# Side-chain changes in a minibinder against a DUF1203 protein

The target is a DUF1203 domain-containing protein from Sphingomonadales.

Target sequence: MTYRIRGLDPAQFADRFAMDGDALAATLSQRLTAPDEGYYPCRVSLKDAAPGEDVLLTNFTNHDPATPYRNAFAIYVRKNADEPAEFVDSLPPVLRGRPIALRGYSADGCLHRAALALADDVDPAIRALLDDPQIAYIDAHNAAYGCFAARVERYEGV

Starting binder: GLPTLEEIVEFFEENQNSGEFTELFLEFMQKYGMDPDPEFVPELAKEYLKKYKAFLKTGDEKALYRLFSQ

In silico complex, binder last:
């Protein structure tokens, strides 16, 4: 079994980097500069912003089915992330070194099964969930913050 | 936002031996905007304490901070 993890399409955030003041705030967004001591994991590139980078902090709806399982939370997006990252059968940096809550959804967007994966267990936990044919996709969340990190899906690549 | 290293160290040094550690851990996390699934909180508290103790041996501030990043 092979899985793929892709970053978000940056096009959906592009206009927010051109906004200022009240217009930006109306999109539930803020612009920040990545600090030396803070780690700002980008959901487009799936890696942390480098110190001094421009970063968008924005409310993002990662799961919006017609079920009770809608979800939105604050995420970081690097200004200079120009295309979605792609990881096949491997973990992006944003899923490493921290506990991950894995939410396995059925095709209709109902939560079928969830698992807490500690830092070393994320890859095998993904595979265990995707062995269940009732799980159509997984949303991986930072277990402490609750924020969406990345979607995991089965991959039938080359 | 994010807790500083001093705030993290102070929290663990004051509370790591408390019989109420899990509850105090959740309060500390919520102070900094974290919203863990309640059913995971006891296991998260144990894991964070384990990682704090590893930090005391290694001095790896980056690994410790990573636990508190979004």
């Amino acid at each position: 079994m092979t899985y793929r993890i892709r970053g978000l399409d940056p096009a959906q955030f592009a206009d927010r980097f051109a906004m200022d003041g009240d217009a930006l705030a109306a999109t539930l967004s803020q612009r920040l500069t990545a600090p030396d001591e803070g780690y700002y994991p980008c959901r487009v590139s799936l890696k942390d912003a480098a110190p001094g980078e421009d970063v968008l902090l924005t409310n993002f709806t990662n799961h919006d089915p017609a079920t009770p399982y809608r979800n939105a939370f604050a995420i970081y997006v690097r200004k200079n992330a120009d295309e979605p990252a792609e990881f096949v059968d491997s973990l992006p940096p944003v899923l490493r070194g921290r506990p991950i809550a894995l939410r396995g959804y059925s095709a209709d967007g109902c939560l079928h099964r969830a698992a807490l994966a500690l830092a070393d267990d994320v890859d095998p936990a993904i595979r265990a969930l995707l062995d269940d044919p009732q799980i159509a996709y997984i949303d991986a969340h930072n277990a402490a913050y609750g924020c969406f990190a990345a979607r995991v899906e089965r991959y039938e690549g080359v | 936002g994010l807790p500083t290293l001093e705030e993290i160290v102070e929290f663990f040094e004051e509370n790591q031996n408390s019989g109420e550690f899990t509850e105090l851990f959740l309060e500390f996390m919520q102070k900094y905007g974290m919203d863990p699934d309640p059913e995971f909180v006891p296991e998260l508290a144990k894991e964070y304490l384990k990682k704090y103790k590893a930090f005391l041996k290694t001095g790896d501030e980056k690994a410790l901070y990573r636990l508190f990043s979004q």

All structures and binding outcomes here are predictions from a modeled interface, not measurements.

## Trial 1: Tyr32→Ile + Phe40→Ile

According to the model, Tyr32→Ile + Phe40→Ile likely diminishes binding relative to the starting binder, which stays as the template (the best design so far). Binder Phe40 rests on target Ala101 and Leu116, while Tyr32 only grazes target Tyr145. The variant cannot be placed reliably, so lost aromatic packing is only a plausible explanation.

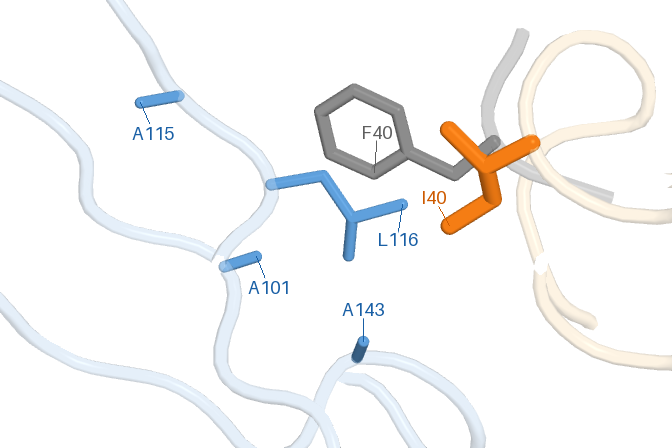
Phe40→Ile near target Ala101 and Leu116, with the old side chain gray, the new one orange and target residues blue. Throughout, dashed lines are the polar contacts of just the one model drawn; the text counts only contacts that most of the models share.

## Trial 2: Glu43→Lys + Tyr48→Arg

Set against the template, Glu43→Lys + Tyr48→Arg has far inferior predicted binding. In the binder's third helix, Glu43 lies against target Leu116 and Tyr48 against target Pro99. No dependable pose emerges afterward, but added positive charges may suit this nonpolar patch poorly.

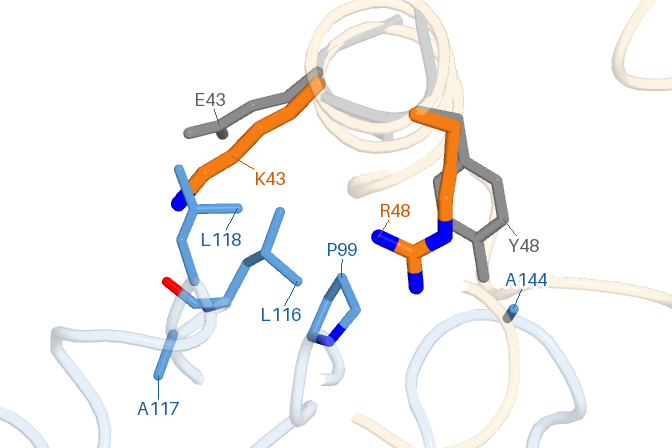
Glu43→Lys + Tyr48→Arg laid onto the template's pose, near target Pro99 and Leu116.

## Trial 3: Met34→Ile + Gln70→Phe

After Met34→Ile + Gln70→Phe, the modeled interface is less stable. Ile34 keeps methionine's contacts with target Ala144 and Tyr145, but neighboring binder Asp35 loses its backbone hydrogen bond to Ala144. Phe70 reaches target Leu57 while giving up glutamine's hydrogen bond to target Tyr76. The added packing may not repay those losses.

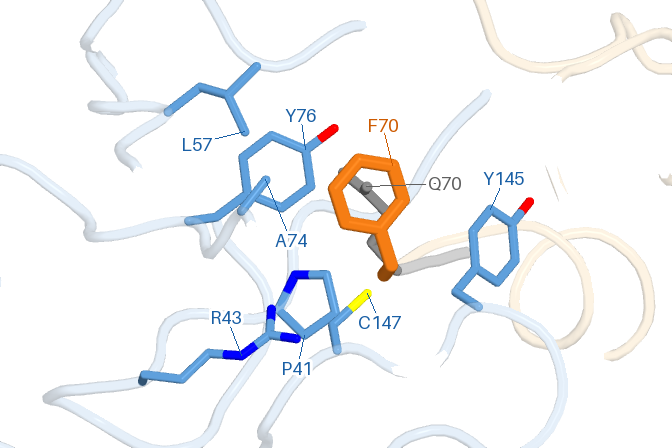
Gln70→Phe among target Arg43, Leu57, Tyr76 and Tyr145.

## Trial 4: Phe40→Ile + Phe68→Tyr

The prediction classes Phe40→Ile + Phe68→Tyr as affinity-reducing. Binder Phe68 bonds to target Tyr145 through its backbone, which tyrosine could also do, though the variant's placement is uncertain. Suspicion again falls on removing the ring over target Ala101 and Leu116, but Ile40 is never tested alone.

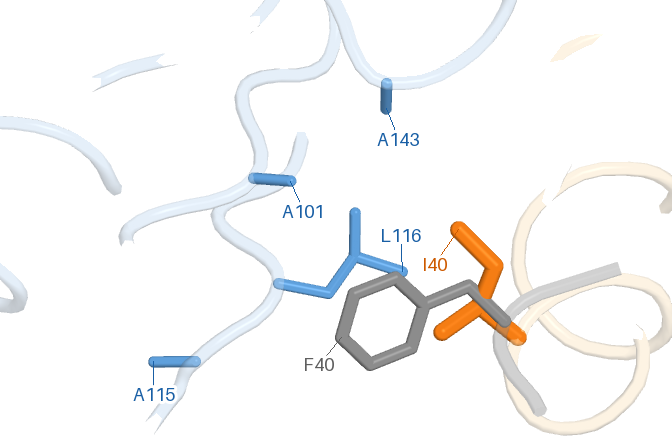
Phe40→Ile beside target Ala101, Ala115, Leu116 and Ala143.

## Trial 5: Phe40→His + Arg66→Phe

With Phe40→His + Arg66→Phe, the binder's predicted hold is much weaker. Binder Arg66 forms a salt bridge with target Asp48 and hydrogen bonds to the target backbone at Pro93 and Arg96, which a phenyl ring cannot reproduce. Histidine also makes position 40 more polar. Either could hurt, and there is no trustworthy pose to inspect.

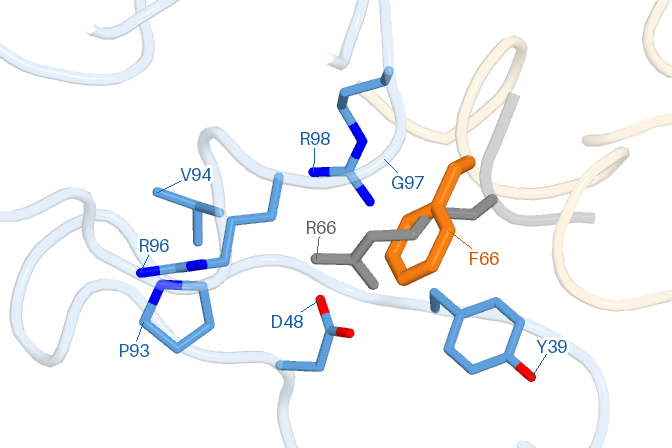
Arg66→Phe laid onto the template's pose, near target Asp48, Pro93, Arg96 and Arg98.

## Trial 6: Phe40→Tyr

The model suggests that Phe40→Tyr enhances binding, and this variant becomes the template. Tyr40 stays on target Leu116, though no longer on Ala101. Elsewhere, binder Lys51 gains a salt bridge to target Asp120, and binder Arg66 leaves target Gly97. The new hydroxyl shows no bond to the target, so the benefit may come from slightly reseating the helix.

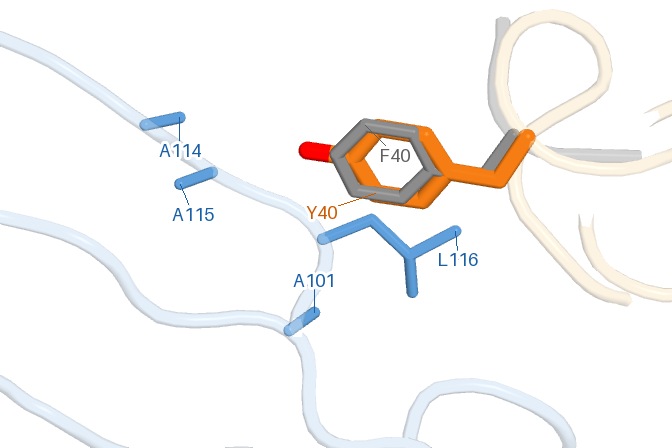
Phe40→Tyr beside target Ala101, Ala114, Ala115 and Leu116.

## Trial 7: Met29→Tyr

Compared with the new template, Met29→Tyr is computed to bind far worse. Both side chains touch target Ala144, and the binder even adds contacts, from Leu2 to target Tyr40 and Tyr145 and from Tyr65 to target Glu37. However, binder Asp35 loses its backbone bond to Ala144, suggesting that the bulkier ring displaces that loop.

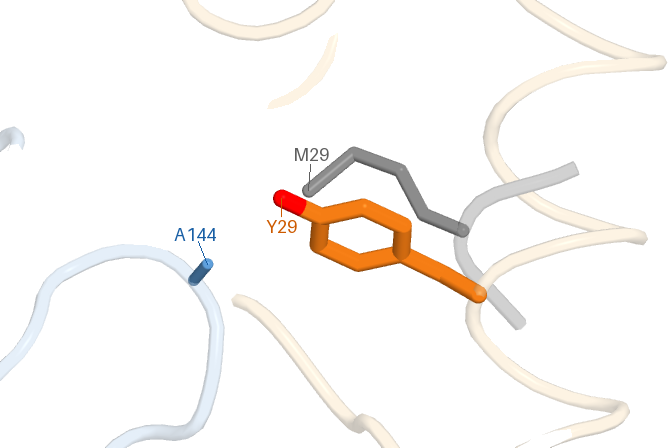
Met29→Tyr next to target Ala144.

## Trial 8: Pro36→Met + Lys51→Leu

The interface after Pro36→Met + Lys51→Leu is expected to be much less stable. Leu51 gives up the salt bridge to target Asp120 and finds no lasting partner. Met36 touches target Ala144 as proline does, but binder Met29 and Asp35 lose their interactions with it, and binder Arg66 loses its bridge to target Asp48. Proline's rigidity may help organize the loop.

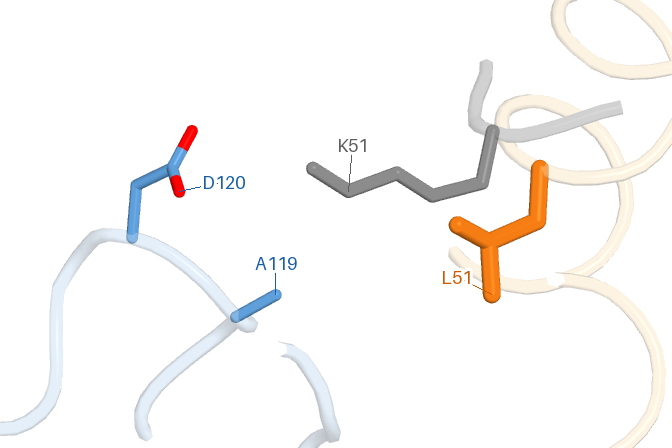
Lys51→Leu near target Ala119 and Asp120.

## Trial 9: Leu2→Ile + Asp37→Ser

Leu2→Ile + Asp37→Ser is predicted to be affinity-neutral, so the template stands. Leu2 skims target Tyr39 and Tyr145, whereas Ile2 settles on target Tyr40, and binder Gly1 gains a hydrogen bond to Tyr145. Position 37 only brushes target Ala143 either way. The added contacts bring no evident benefit.

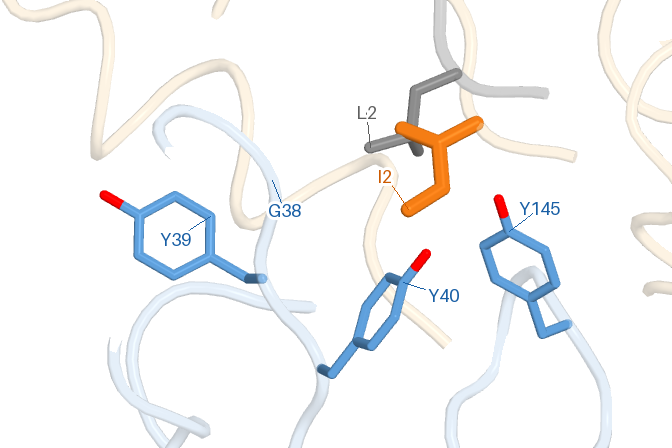
Leu2→Ile near target Tyr39, Tyr40 and Tyr145.

## Trial 10: Asp35→Gln

With Asp35→Gln, the modeled hold is essentially unchanged, and the change is not kept. Gln35 preserves the backbone bond to target Ala144 and reaches target Phe73. Binder Arg66 regains contact with target Gly97 but loses its bonds to target Pro93 and Arg96, so gains and losses may cancel.

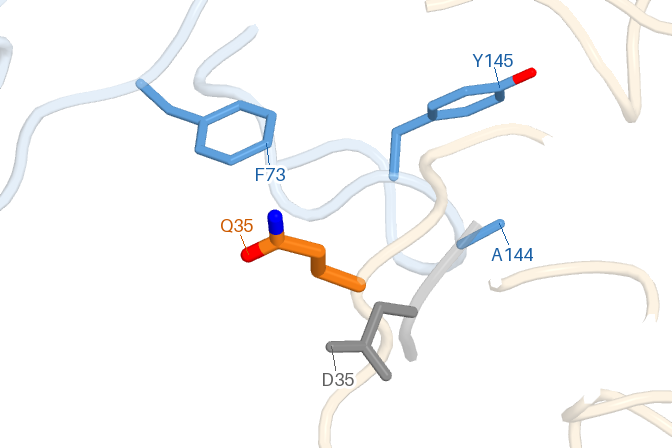
Asp35→Gln beside target Phe73, Ala144 and Tyr145.

## Trial 11: Leu2→Arg + Asp35→Lys

Going by the model, Leu2→Arg + Asp35→Lys likely enhances binding, and both changes enter the template. Arg2 replaces leucine's glancing contacts with packing on target Tyr39 and a hydrogen bond to the target backbone at Gly38. Lys35 lies against target Phe73, and its backbone bonds to target Tyr145 as well as Ala144.

Binder Gly1, Tyr48 and Tyr65 also gain contacts, while binder Lys51 loses its salt bridge and Gln70 its bond to target Tyr76. Since Gln35 reaches Phe73 without a net gain, that contact may not be the whole explanation.

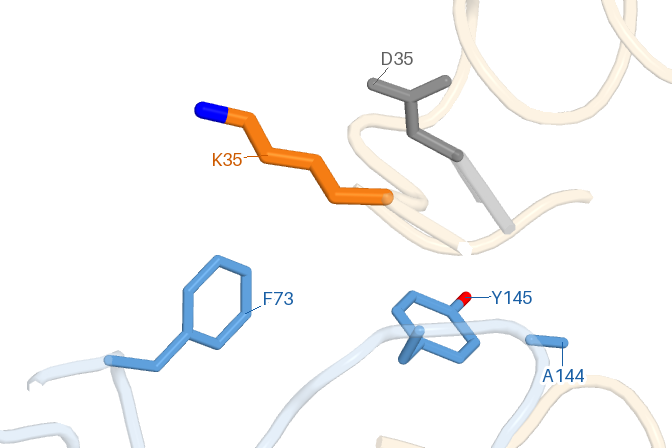
Asp35→Lys beside target Phe73, Ala144 and Tyr145.

## Trial 12: Arg2→Lys + Glu47→Gln

Against this template, Arg2→Lys + Glu47→Gln shows inferior predicted binding. Position 2 shifts its hydrogen bond from target Gly38 to Tyr39, and its packing to target Tyr40 and Tyr76. Position 47 stays on target Leu118. Binder Tyr48 and Lys62 lose contact with target Ala144 and Tyr39, respectively, which may account for the decline.

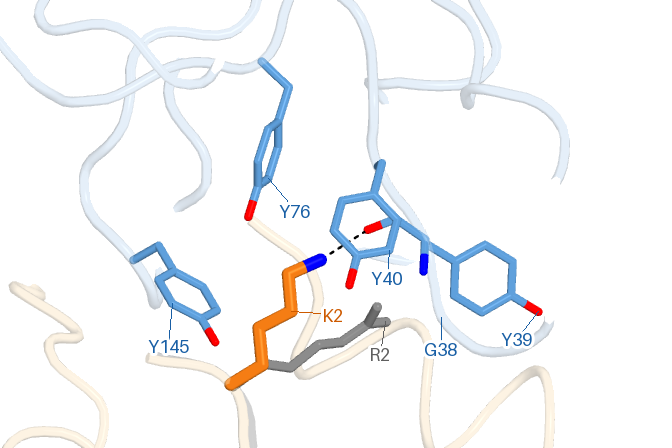
Arg2→Lys among target Gly38, Tyr39, Tyr40 and Tyr76.

## Trial 13: Leu44→Glu

Leu44→Glu leaves the computed interface far less stable. Binder Leu44 nestles among target Pro99, Leu116 and Ala143. The variant finds no convincing pose, probably because burying a carboxylate among nonpolar side chains strips away its water without supplying a partner.

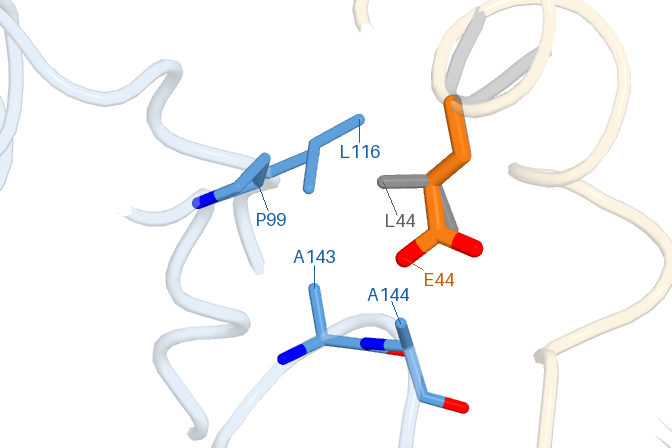
Leu44→Glu laid onto the template's pose, among target Pro99, Leu116 and Ala143.

## Trial 14: Glu47→Tyr + Arg66→Lys

Glu47→Tyr + Arg66→Lys is predicted to be affinity-enhancing and becomes the template. Tyr47 keeps the contact with target Leu118, where a ring plausibly fits better than an acid. Lys66 stays against target Tyr39 and the like-charged Arg98, leaves Gly97 and bonds to the backbone of Arg96. Binder Leu44 and Tyr65 shed some packing, and neither change can be credited alone.

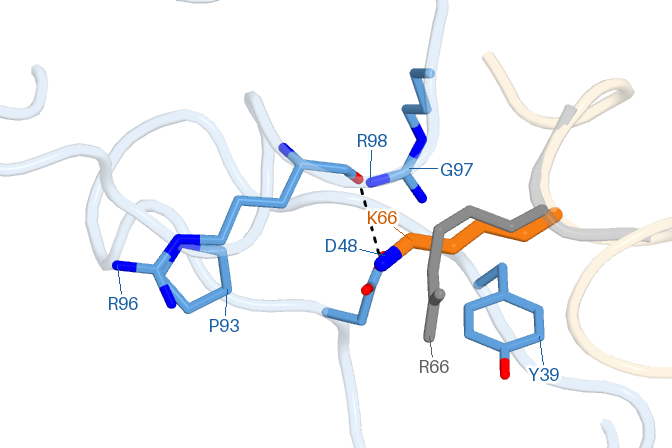
Arg66→Lys near target Tyr39, Arg96 and Arg98.

## Trial 15: Gly33→Ser + Pro36→Tyr

With Gly33→Ser + Pro36→Tyr, the expected hold is much weaker. Position 33 remains at the fringe of target Tyr145, while Tyr36 merely grazes target Ala144, where proline sits snugly. Despite gains elsewhere, binder Arg2 and Gln70 lose hydrogen bonds to target Gly38 and Ala74, respectively. Replacing both glycine and proline may alter the loop's preferred shape.

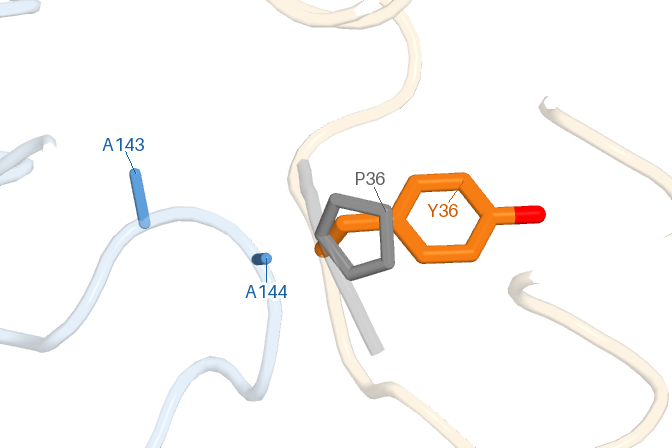
Pro36→Tyr near target Ala143 and Ala144.

## Trial 16: Asp37→Glu

The model indicates that Asp37→Glu likely has no real effect on binding, so the template keeps aspartate. Either acid forms a salt bridge with target Arg103, suggesting that the extra length is tolerated but unnecessary. Binder Met29 gains contact with target Ala144 without apparent benefit.

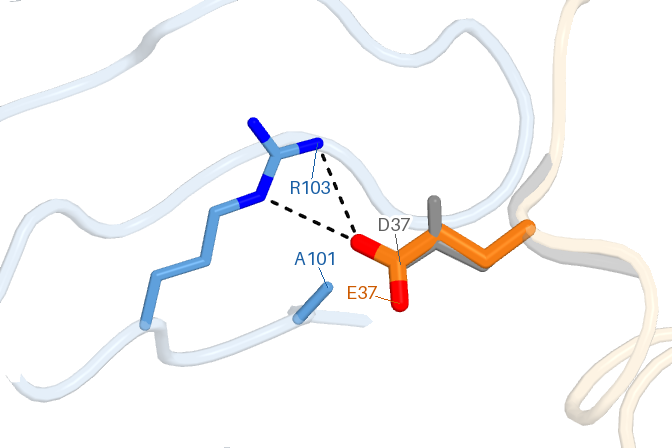
Asp37→Glu near target Ala101 and Arg103.

## What this target wants from a binder

The best design is the trial 14 variant, predicted to bind far better than the start. It carries Leu2→Arg + Asp35→Lys + Phe40→Tyr + Glu47→Tyr + Arg66→Lys.

Final binder: GRPTLEEIVEFFEENQNSGEFTELFLEFMQKYGMKPDPEYVPELAKYYLKKYKAFLKTGDEKALYKLFSQ

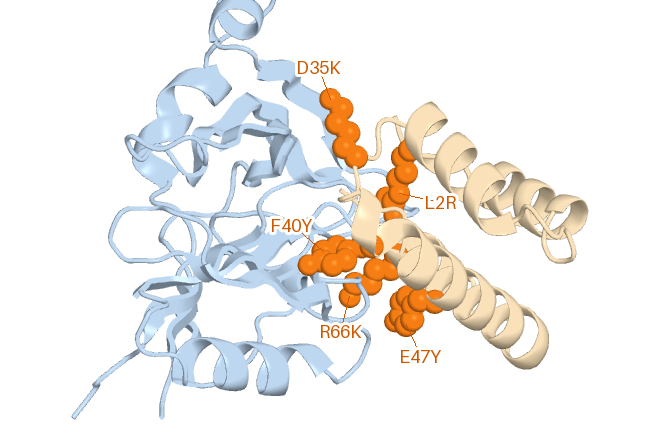
The final complex, with the target pale blue, the binder pale orange and side chains that differ from the start as orange spheres.

The predictions favor an aromatic and aliphatic helix face, binder Tyr40, Leu44, Tyr47 and Tyr48, over target Pro99, Ala101, Leu116, Leu118 and Ala143. Tyr40 is the only retained change tested alone.

They also favor a binder loop whose backbone pairs with target Ala144 and Tyr145, with Met34 and Pro36 packing alongside, a long side chain at 35 reaching target Phe73, and an acid at 37 facing target Arg103. Toward the binder's ends, Arg2, Lys66 and Gln70 offer hydrogen-bond donors to the target backbone.

They disfavor an acid at binder position 44 and tyrosine at 29. Less certainly, since these come in pairs, they disfavor isoleucine or histidine at 40, positive charges at 43 and 48, replacing Pro36, and phenylalanine at 66 or 70.